The target is ribosome maturation factor RimM from Flavobacteriales.

Target sequence: MQIEDCFLVGTVFKLHGYKGDVNIYNDNDILFNFNTIQFFLVEQNKSLVPFFIEKARHTKKNIILVKFDQINSEEEAKSILRNKIFLPNTFLPEMDKNEINKKELIGFQVIDSQLGELGKIEYINSETAQTLIYVGSNENEFCFPMHEQFILEIDEKSKIMQVEIPEELLKLN

Starting binder sequence: SKYSQEDLEMAQLKLMQAQDLFEIIQDALKKKGLSKKNVELYNRKLKEQAVAIKVFGTLVQIILRNQ

All structures and effects described here come from computational modelling and scoring of the interface, not from experiment.

## Trial 1: Met16Ala

The substitution Met16Ala, in the binder's first helix, ranks level with the starting sequence. Methionine and alanine both only graze target Thr90, so the longer side chain appears to add little. The starting sequence remains the parent sequence, the best so far and the basis for the next trial.

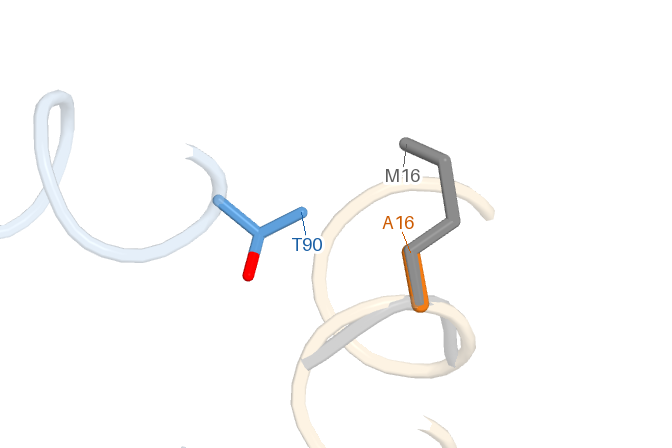
Met16Ala near target Thr90, with the old side chain in gray, the new one in orange and the target in blue. Dashes in these pictures mark polar contacts in a single prediction; the text goes by what most predictions agree on, which may be fewer bonds.

## Trial 2: Tyr3Asn and Arg65Gln

Tyr3Asn, in the N-terminal loop, and Arg65Gln, in the second helix, are together superior by the score. Neither position has a stable target contact before or after. Binder Lys31 gains a hydrogen bond to target Ser47, but the contacts do not show how either substitution helps. Both enter the parent sequence.

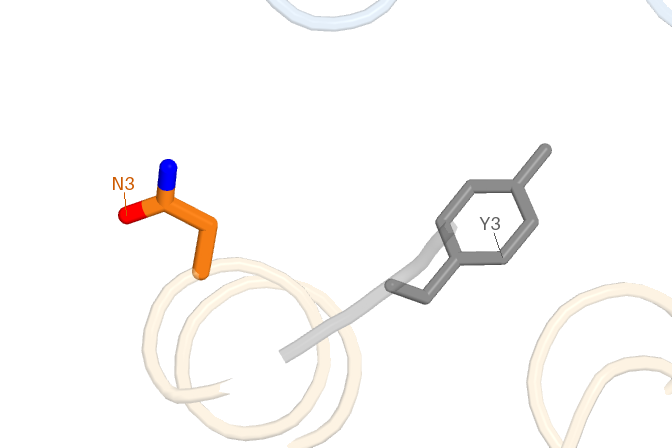
Tyr3Asn, with no target residue near enough to be drawn.

## Trial 3: Gln17Asn and Leu41Val

With Gln17Asn in the first helix and Leu41Val in the second, the binder ranks far lower. Gln17 lies against target Thr90 and Phe91 and hydrogen bonds to the Thr90 backbone and Glu94. Asparagine, one methylene shorter, still bonds to Thr90 but no longer to Glu94, and binder Asp20 loses its own bond to Thr90. Valine retains leucine's contacts with target Phe52 and Gln70. The altered hydrogen bonds may be responsible, although the two substitutions cannot be separated. Neither is kept.

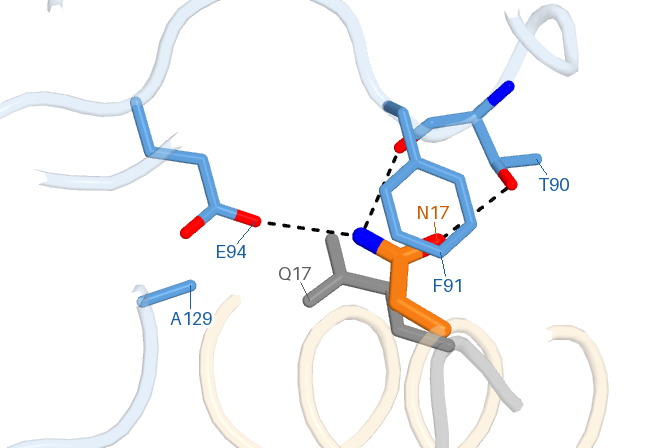
Gln17Asn with target Thr90, Phe91, Glu94 and Ala129.

## Trial 4: Asp7Gln

Asp7Gln, early in the first helix, leaves the ranking essentially unchanged. The aspartate's marginal contact with target Gln149 disappears and the binder shifts on the target, suggesting that this contact matters little. The parent sequence keeps Asp7.

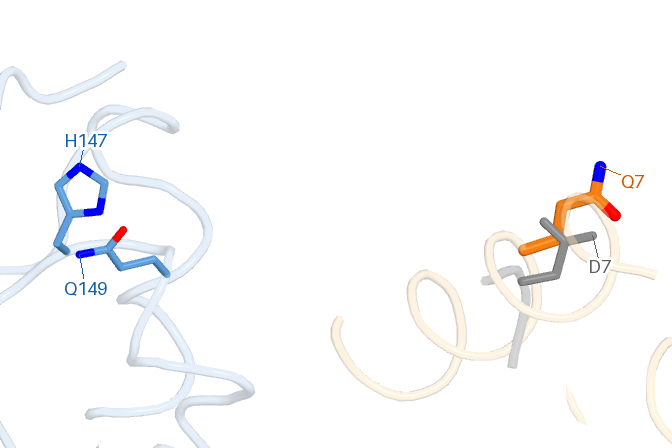
Asp7Gln with target His147 and Gln149.

## Trial 5: Lys45Glu

The charge reversal Lys45Glu, in the second helix, is inferior by the score. Both side chains rest against target Phe52, but glutamate brings a negative charge close to target Glu127. Repulsion between the carboxylates probably contributes, and Lys45 is retained.

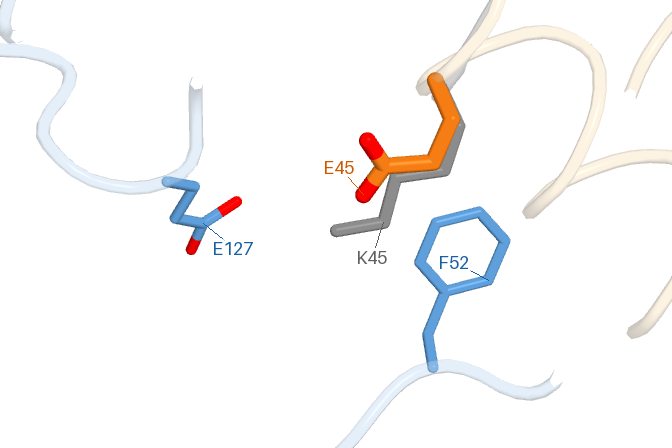
Lys45Glu with target Phe52 and Glu127.

## Trial 6: Met16Ala and Ile24Val

Met16Ala and Ile24Val, both in the first helix, together rank higher than the parent sequence. Alanine reduces the contact with target Thr90, while valine preserves isoleucine's hydrophobic contacts with target Met1, Leu41 and Pro50. Binder Glu23 also comes to touch target Met1. Because Met16Ala alone is neutral in trial 1, valine is the likelier contributor, perhaps by letting the helix settle closer. Both substitutions are carried forward.

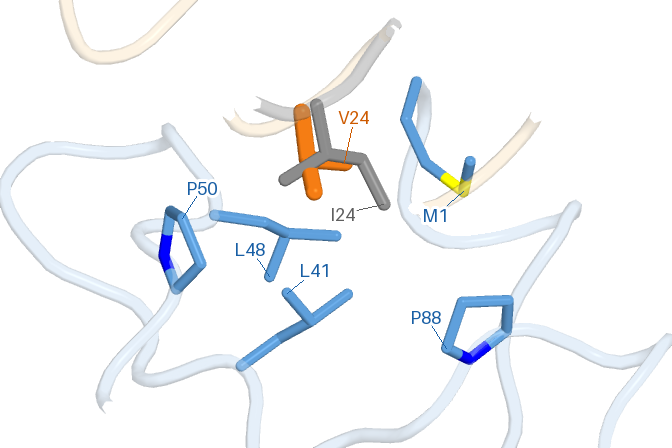
Ile24Val with target Met1, Leu41, Leu48, Pro50 and Pro88.

## Trial 7: Leu41Ala

Leu41Ala ranks lower and is discarded. Binder Leu41 reaches from the second helix to target Phe52 and Gln70, whereas alanine makes no lasting contact. Binder Leu21 also loses touch with Phe52, which suggests that the two leucines support each other around this aromatic ring.

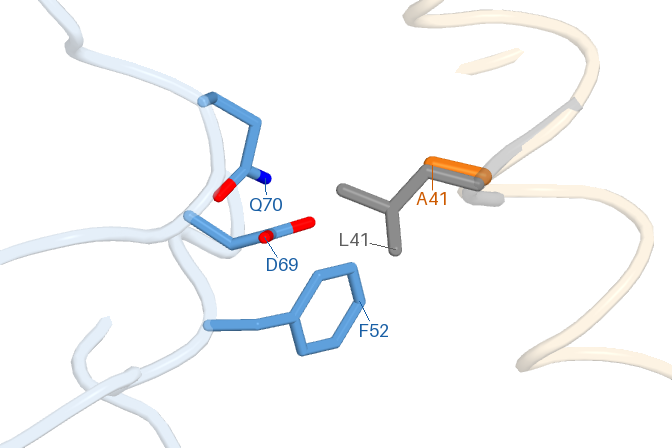
Leu41Ala with target Phe52, Asp69 and Gln70.

## Trial 8: Leu13His and Gln17Leu

The first-helix pair Leu13His and Gln17Leu is far inferior by the score. Position 13 exchanges a nonpolar contact with target Pro93 for a hydrogen bond to target Glu94. Leucine at 17 still meets target Thr90 and Phe91 but cannot form glutamine's two hydrogen bonds. As in trial 3, a large decline accompanies the removal of Gln17, though again a second substitution may share the blame. The parent sequence stands.

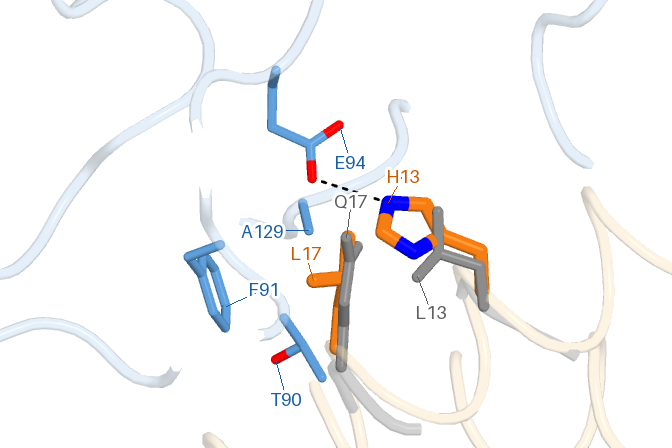
Gln17Leu and Leu13His with target Thr90, Phe91, Glu94 and Ala129.

## Trial 9: Ala28Asp and Lys31Tyr

Combining Ala28Asp in the first helix with Lys31Tyr in the following loop gives a design that ranks far lower. Aspartate, like alanine, sits against target Pro50, where a charge may be costly to shield from water. Tyrosine gives up lysine's hydrogen bond to target Ser47 without finding another partner, and binder Glu23 no longer nestles against target Met1. Either substitution could be responsible, and neither is kept.

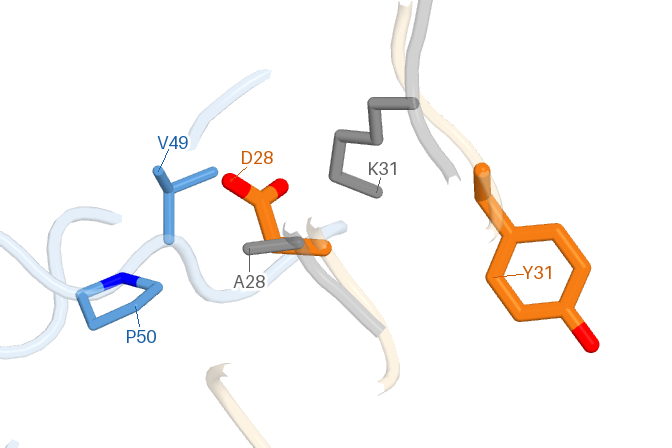
Ala28Asp and Lys31Tyr with target Val49 and Pro50.

## Trial 10: Lys45Val

Lys45Val is far inferior to the parent sequence by the score. Valine still touches target Phe52, so the contacts alone do not explain the drop. Taken with trial 5, the result suggests that this site prefers a long side chain with a positive tip near target Glu127. Valine's low helix propensity may add to the cost. Lys45 stays.

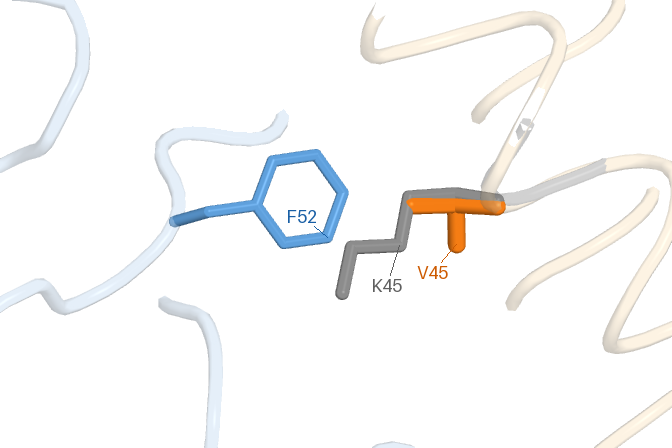
Lys45Val with target Phe52.

## Trial 11: Asp20Tyr and Lys45Ala

A design carrying Asp20Tyr in the first helix and Lys45Ala in the second ranks far lower. Asp20 touches target Met1 and Pro88 and hydrogen bonds to Thr90. The bulkier tyrosine lacks that bond and lies against target Met1, Ile3 and Leu41. Alanine at 45 meets target Phe52 and Glu127 but offers no complementary charge.

Among other rearrangements, binder Leu21 leaves target Phe52 for Thr128 and Ala129, and binder Gln17 loses its packing against Thr90. The disturbance seems widespread and cannot be assigned to one substitution. Both are discarded.

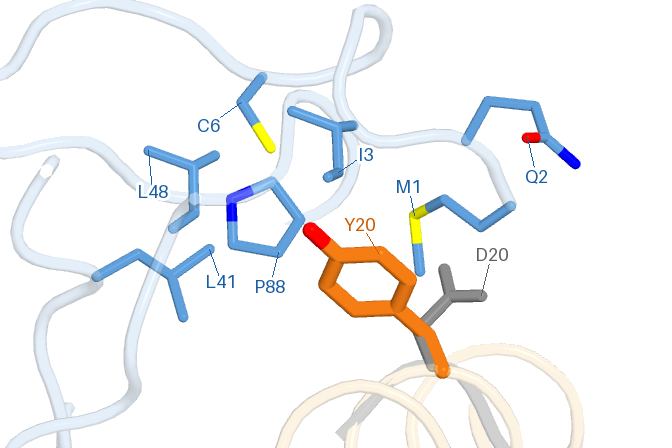
Asp20Tyr among target residues including Met1, Ile3, Leu41 and Pro88.

## Trial 12: Lys14Tyr and Glu23Tyr

Lys14Tyr and Glu23Tyr, in the first helix, are jointly inferior by the score. Position 14 trades a salt bridge with target Glu94 for contacts with target Gln130 and His147. Position 23 loses its hold on target Met1, including a hydrogen bond to the backbone. Binder Thr58 gains contact with target Leu169, but the new packing apparently fails to repay the lost polar interactions. The parent sequence is unchanged.

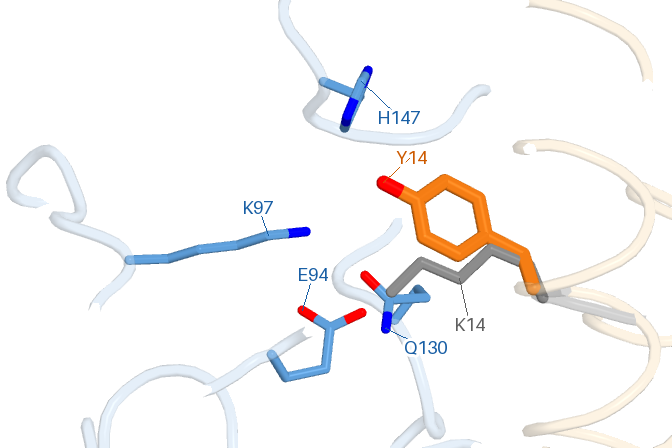
Lys14Tyr with target Glu94, Lys97, Gln130 and His147.

## Trial 13: Lys31Met

The loop substitution Lys31Met ranks higher. Lysine's hydrogen bond to target Ser47 gives way to a contact between methionine and target Val49. An exposed hydrogen bond competes with water and is often worth little, so covering a nonpolar side chain is plausibly the better use of this position. Met31 joins the parent sequence.

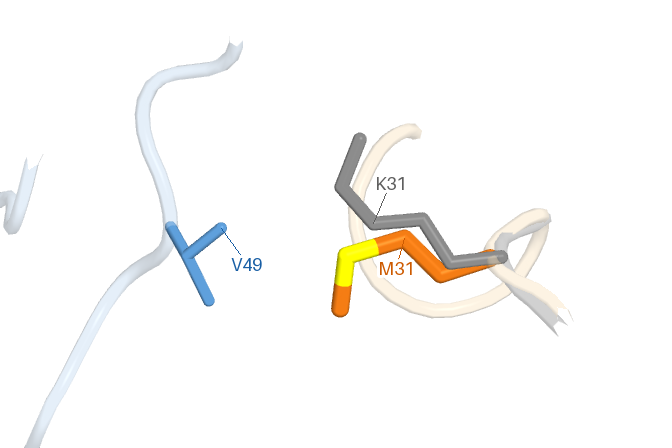
Lys31Met with target Val49.

## Trial 14: Glu23Phe and Glu48Gly

Glu23Phe in the first helix, together with Glu48Gly in the second, ranks about equal to the parent sequence. Neither new residue engages the target, so hydrogen bonds to target Met1 and Asn125, respectively, are lost. However, removing Glu48 also takes a negative charge away from target Glu127, and binder Asn38 gains contact with target Gln70. The gains and losses may cancel. Neither substitution is adopted.

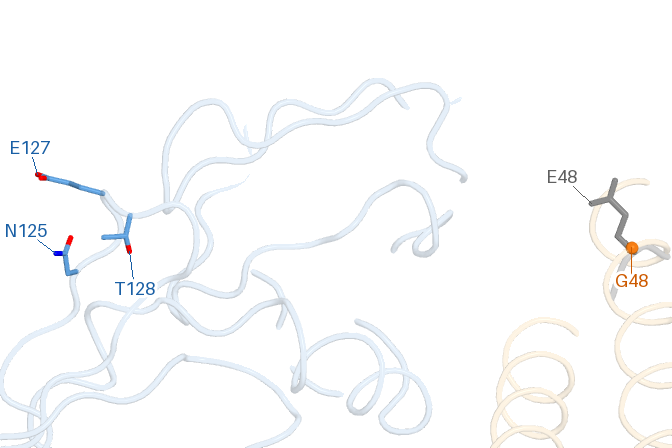
Glu48Gly with target Asn125, Glu127 and Thr128.

## Trial 15: Asp7Leu and Leu41Ser

The combination of Asp7Leu and Leu41Ser is far inferior by the score. Leucine at 7 keeps a contact with target Gln149 and adds Phe150. The small, polar serine at 41 loses target Phe52 and Gln70, and binder Leu21 again parts from Phe52. The resemblance to trial 7 implicates position 41, although Asp7Leu may also contribute. Both are dropped.

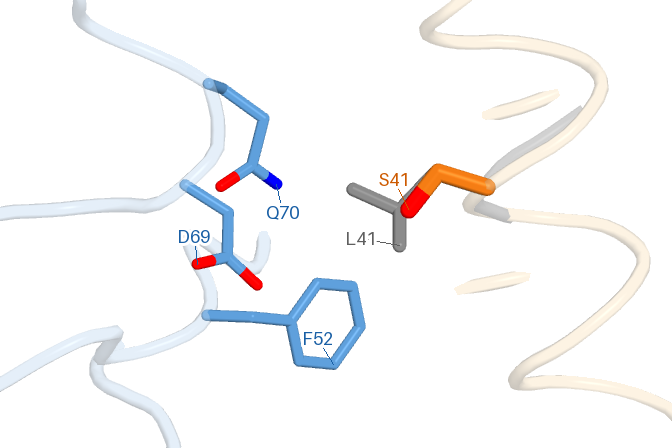
Leu41Ser with target Phe52, Asp69 and Gln70.

## Trial 16: Met10Asn and Ala16Met

Met10Asn and the reversion Ala16Met, both in the first helix, make no appreciable difference to the ranking. Asparagine gives up methionine's contact with target His147, while either residue at 16 only brushes target Thr90. Both positions appear tolerant, and the parent sequence is retained.

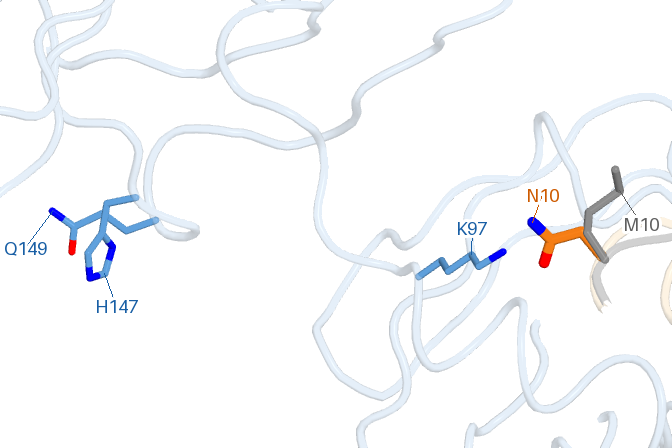
Met10Asn with target Lys97, His147 and Gln149.

## Trial 17: Leu21Asn and Leu41Ile

With Leu21Asn and Leu41Ile, one in each helix, the binder ranks far lower. In the parent sequence, Leu21 contacts target Phe39 and Phe52, and Leu41 contacts target Phe52 and Gln70. The variant cannot be placed reliably on the target, so its contacts are unknown. A polar amide would be expected to suit this aromatic patch poorly, but isoleucine's different branching may matter too. Both leucines stay.

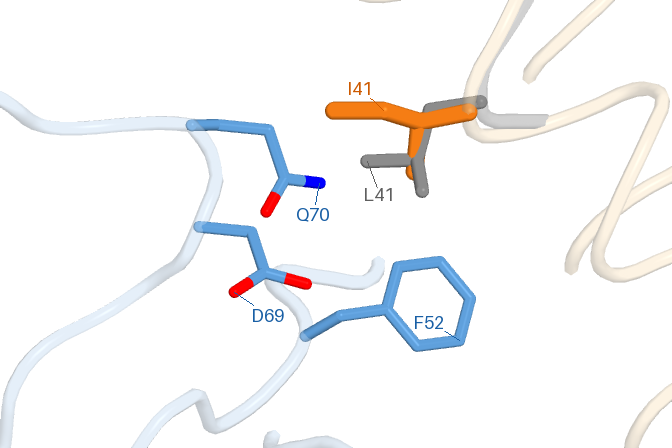
Leu41Ile with target Phe52, Asp69 and Gln70.

## Trial 18: Phe56Arg

Phe56Arg, in the second helix, is inferior by the score. The phenyl ring lies against target Gln130 and Pro145, whereas the flexible, charged arginine finds no consistent partner. Loss of this packing is the likely cause, and Phe56 is kept.

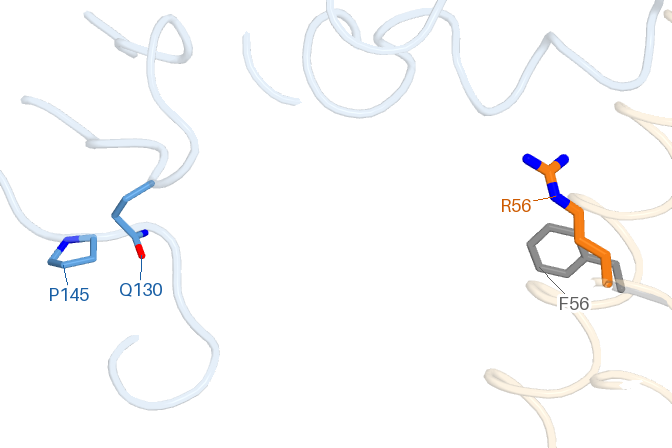
Phe56Arg with target Gln130 and Pro145.

## The final design

The best design is the parent sequence established in trial 13. It carries Tyr3Asn, Met16Ala, Ile24Val, Lys31Met and Arg65Gln, ranks far higher than the starting sequence, and has a confidently predicted interface.

Final sequence: SKNSQEDLEMAQLKLAQAQDLFEVIQDALKMKGLSKKNVELYNRKLKEQAVAIKVFGTLVQIILQNQ

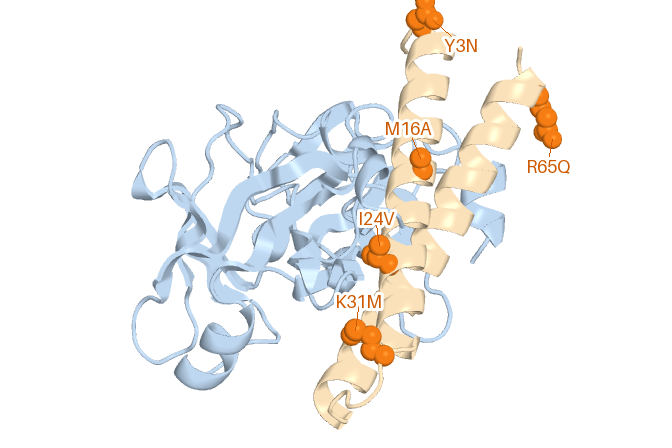
The final complex, with the target in pale blue, the binder in pale orange and the side chains that differ from the start as orange spheres.

The predictions favor a binder that surrounds target Phe52 with Leu21, Ile25, Leu41, Tyr42 and Lys45. Single substitutions give the clearest support to a large hydrophobic residue at 41 and to lysine at 45, which in the final model also forms a salt bridge with target Glu127. They likewise support methionine at 31 against target Val49 and phenylalanine at 56 against target Gln130 and Pro145.

Paired substitutions suggest, less directly, that the binder should keep compact nonpolar residues at 24 and 28 beside target Pro50. They also favor polar partners for target Thr90 and Glu94: a positive charge at 14, the reach and amide of glutamine at 17, and aspartate at 20. Binder positions 7, 10 and 16 appear more forgiving.

The predictions disfavor small residues at binder position 41, acidic or short residues at 45, and arginine at 56. It is probably also best to avoid polar groups at 21 and 28, and to avoid trading the bonds to target Thr90 and Glu94 for nonpolar bulk.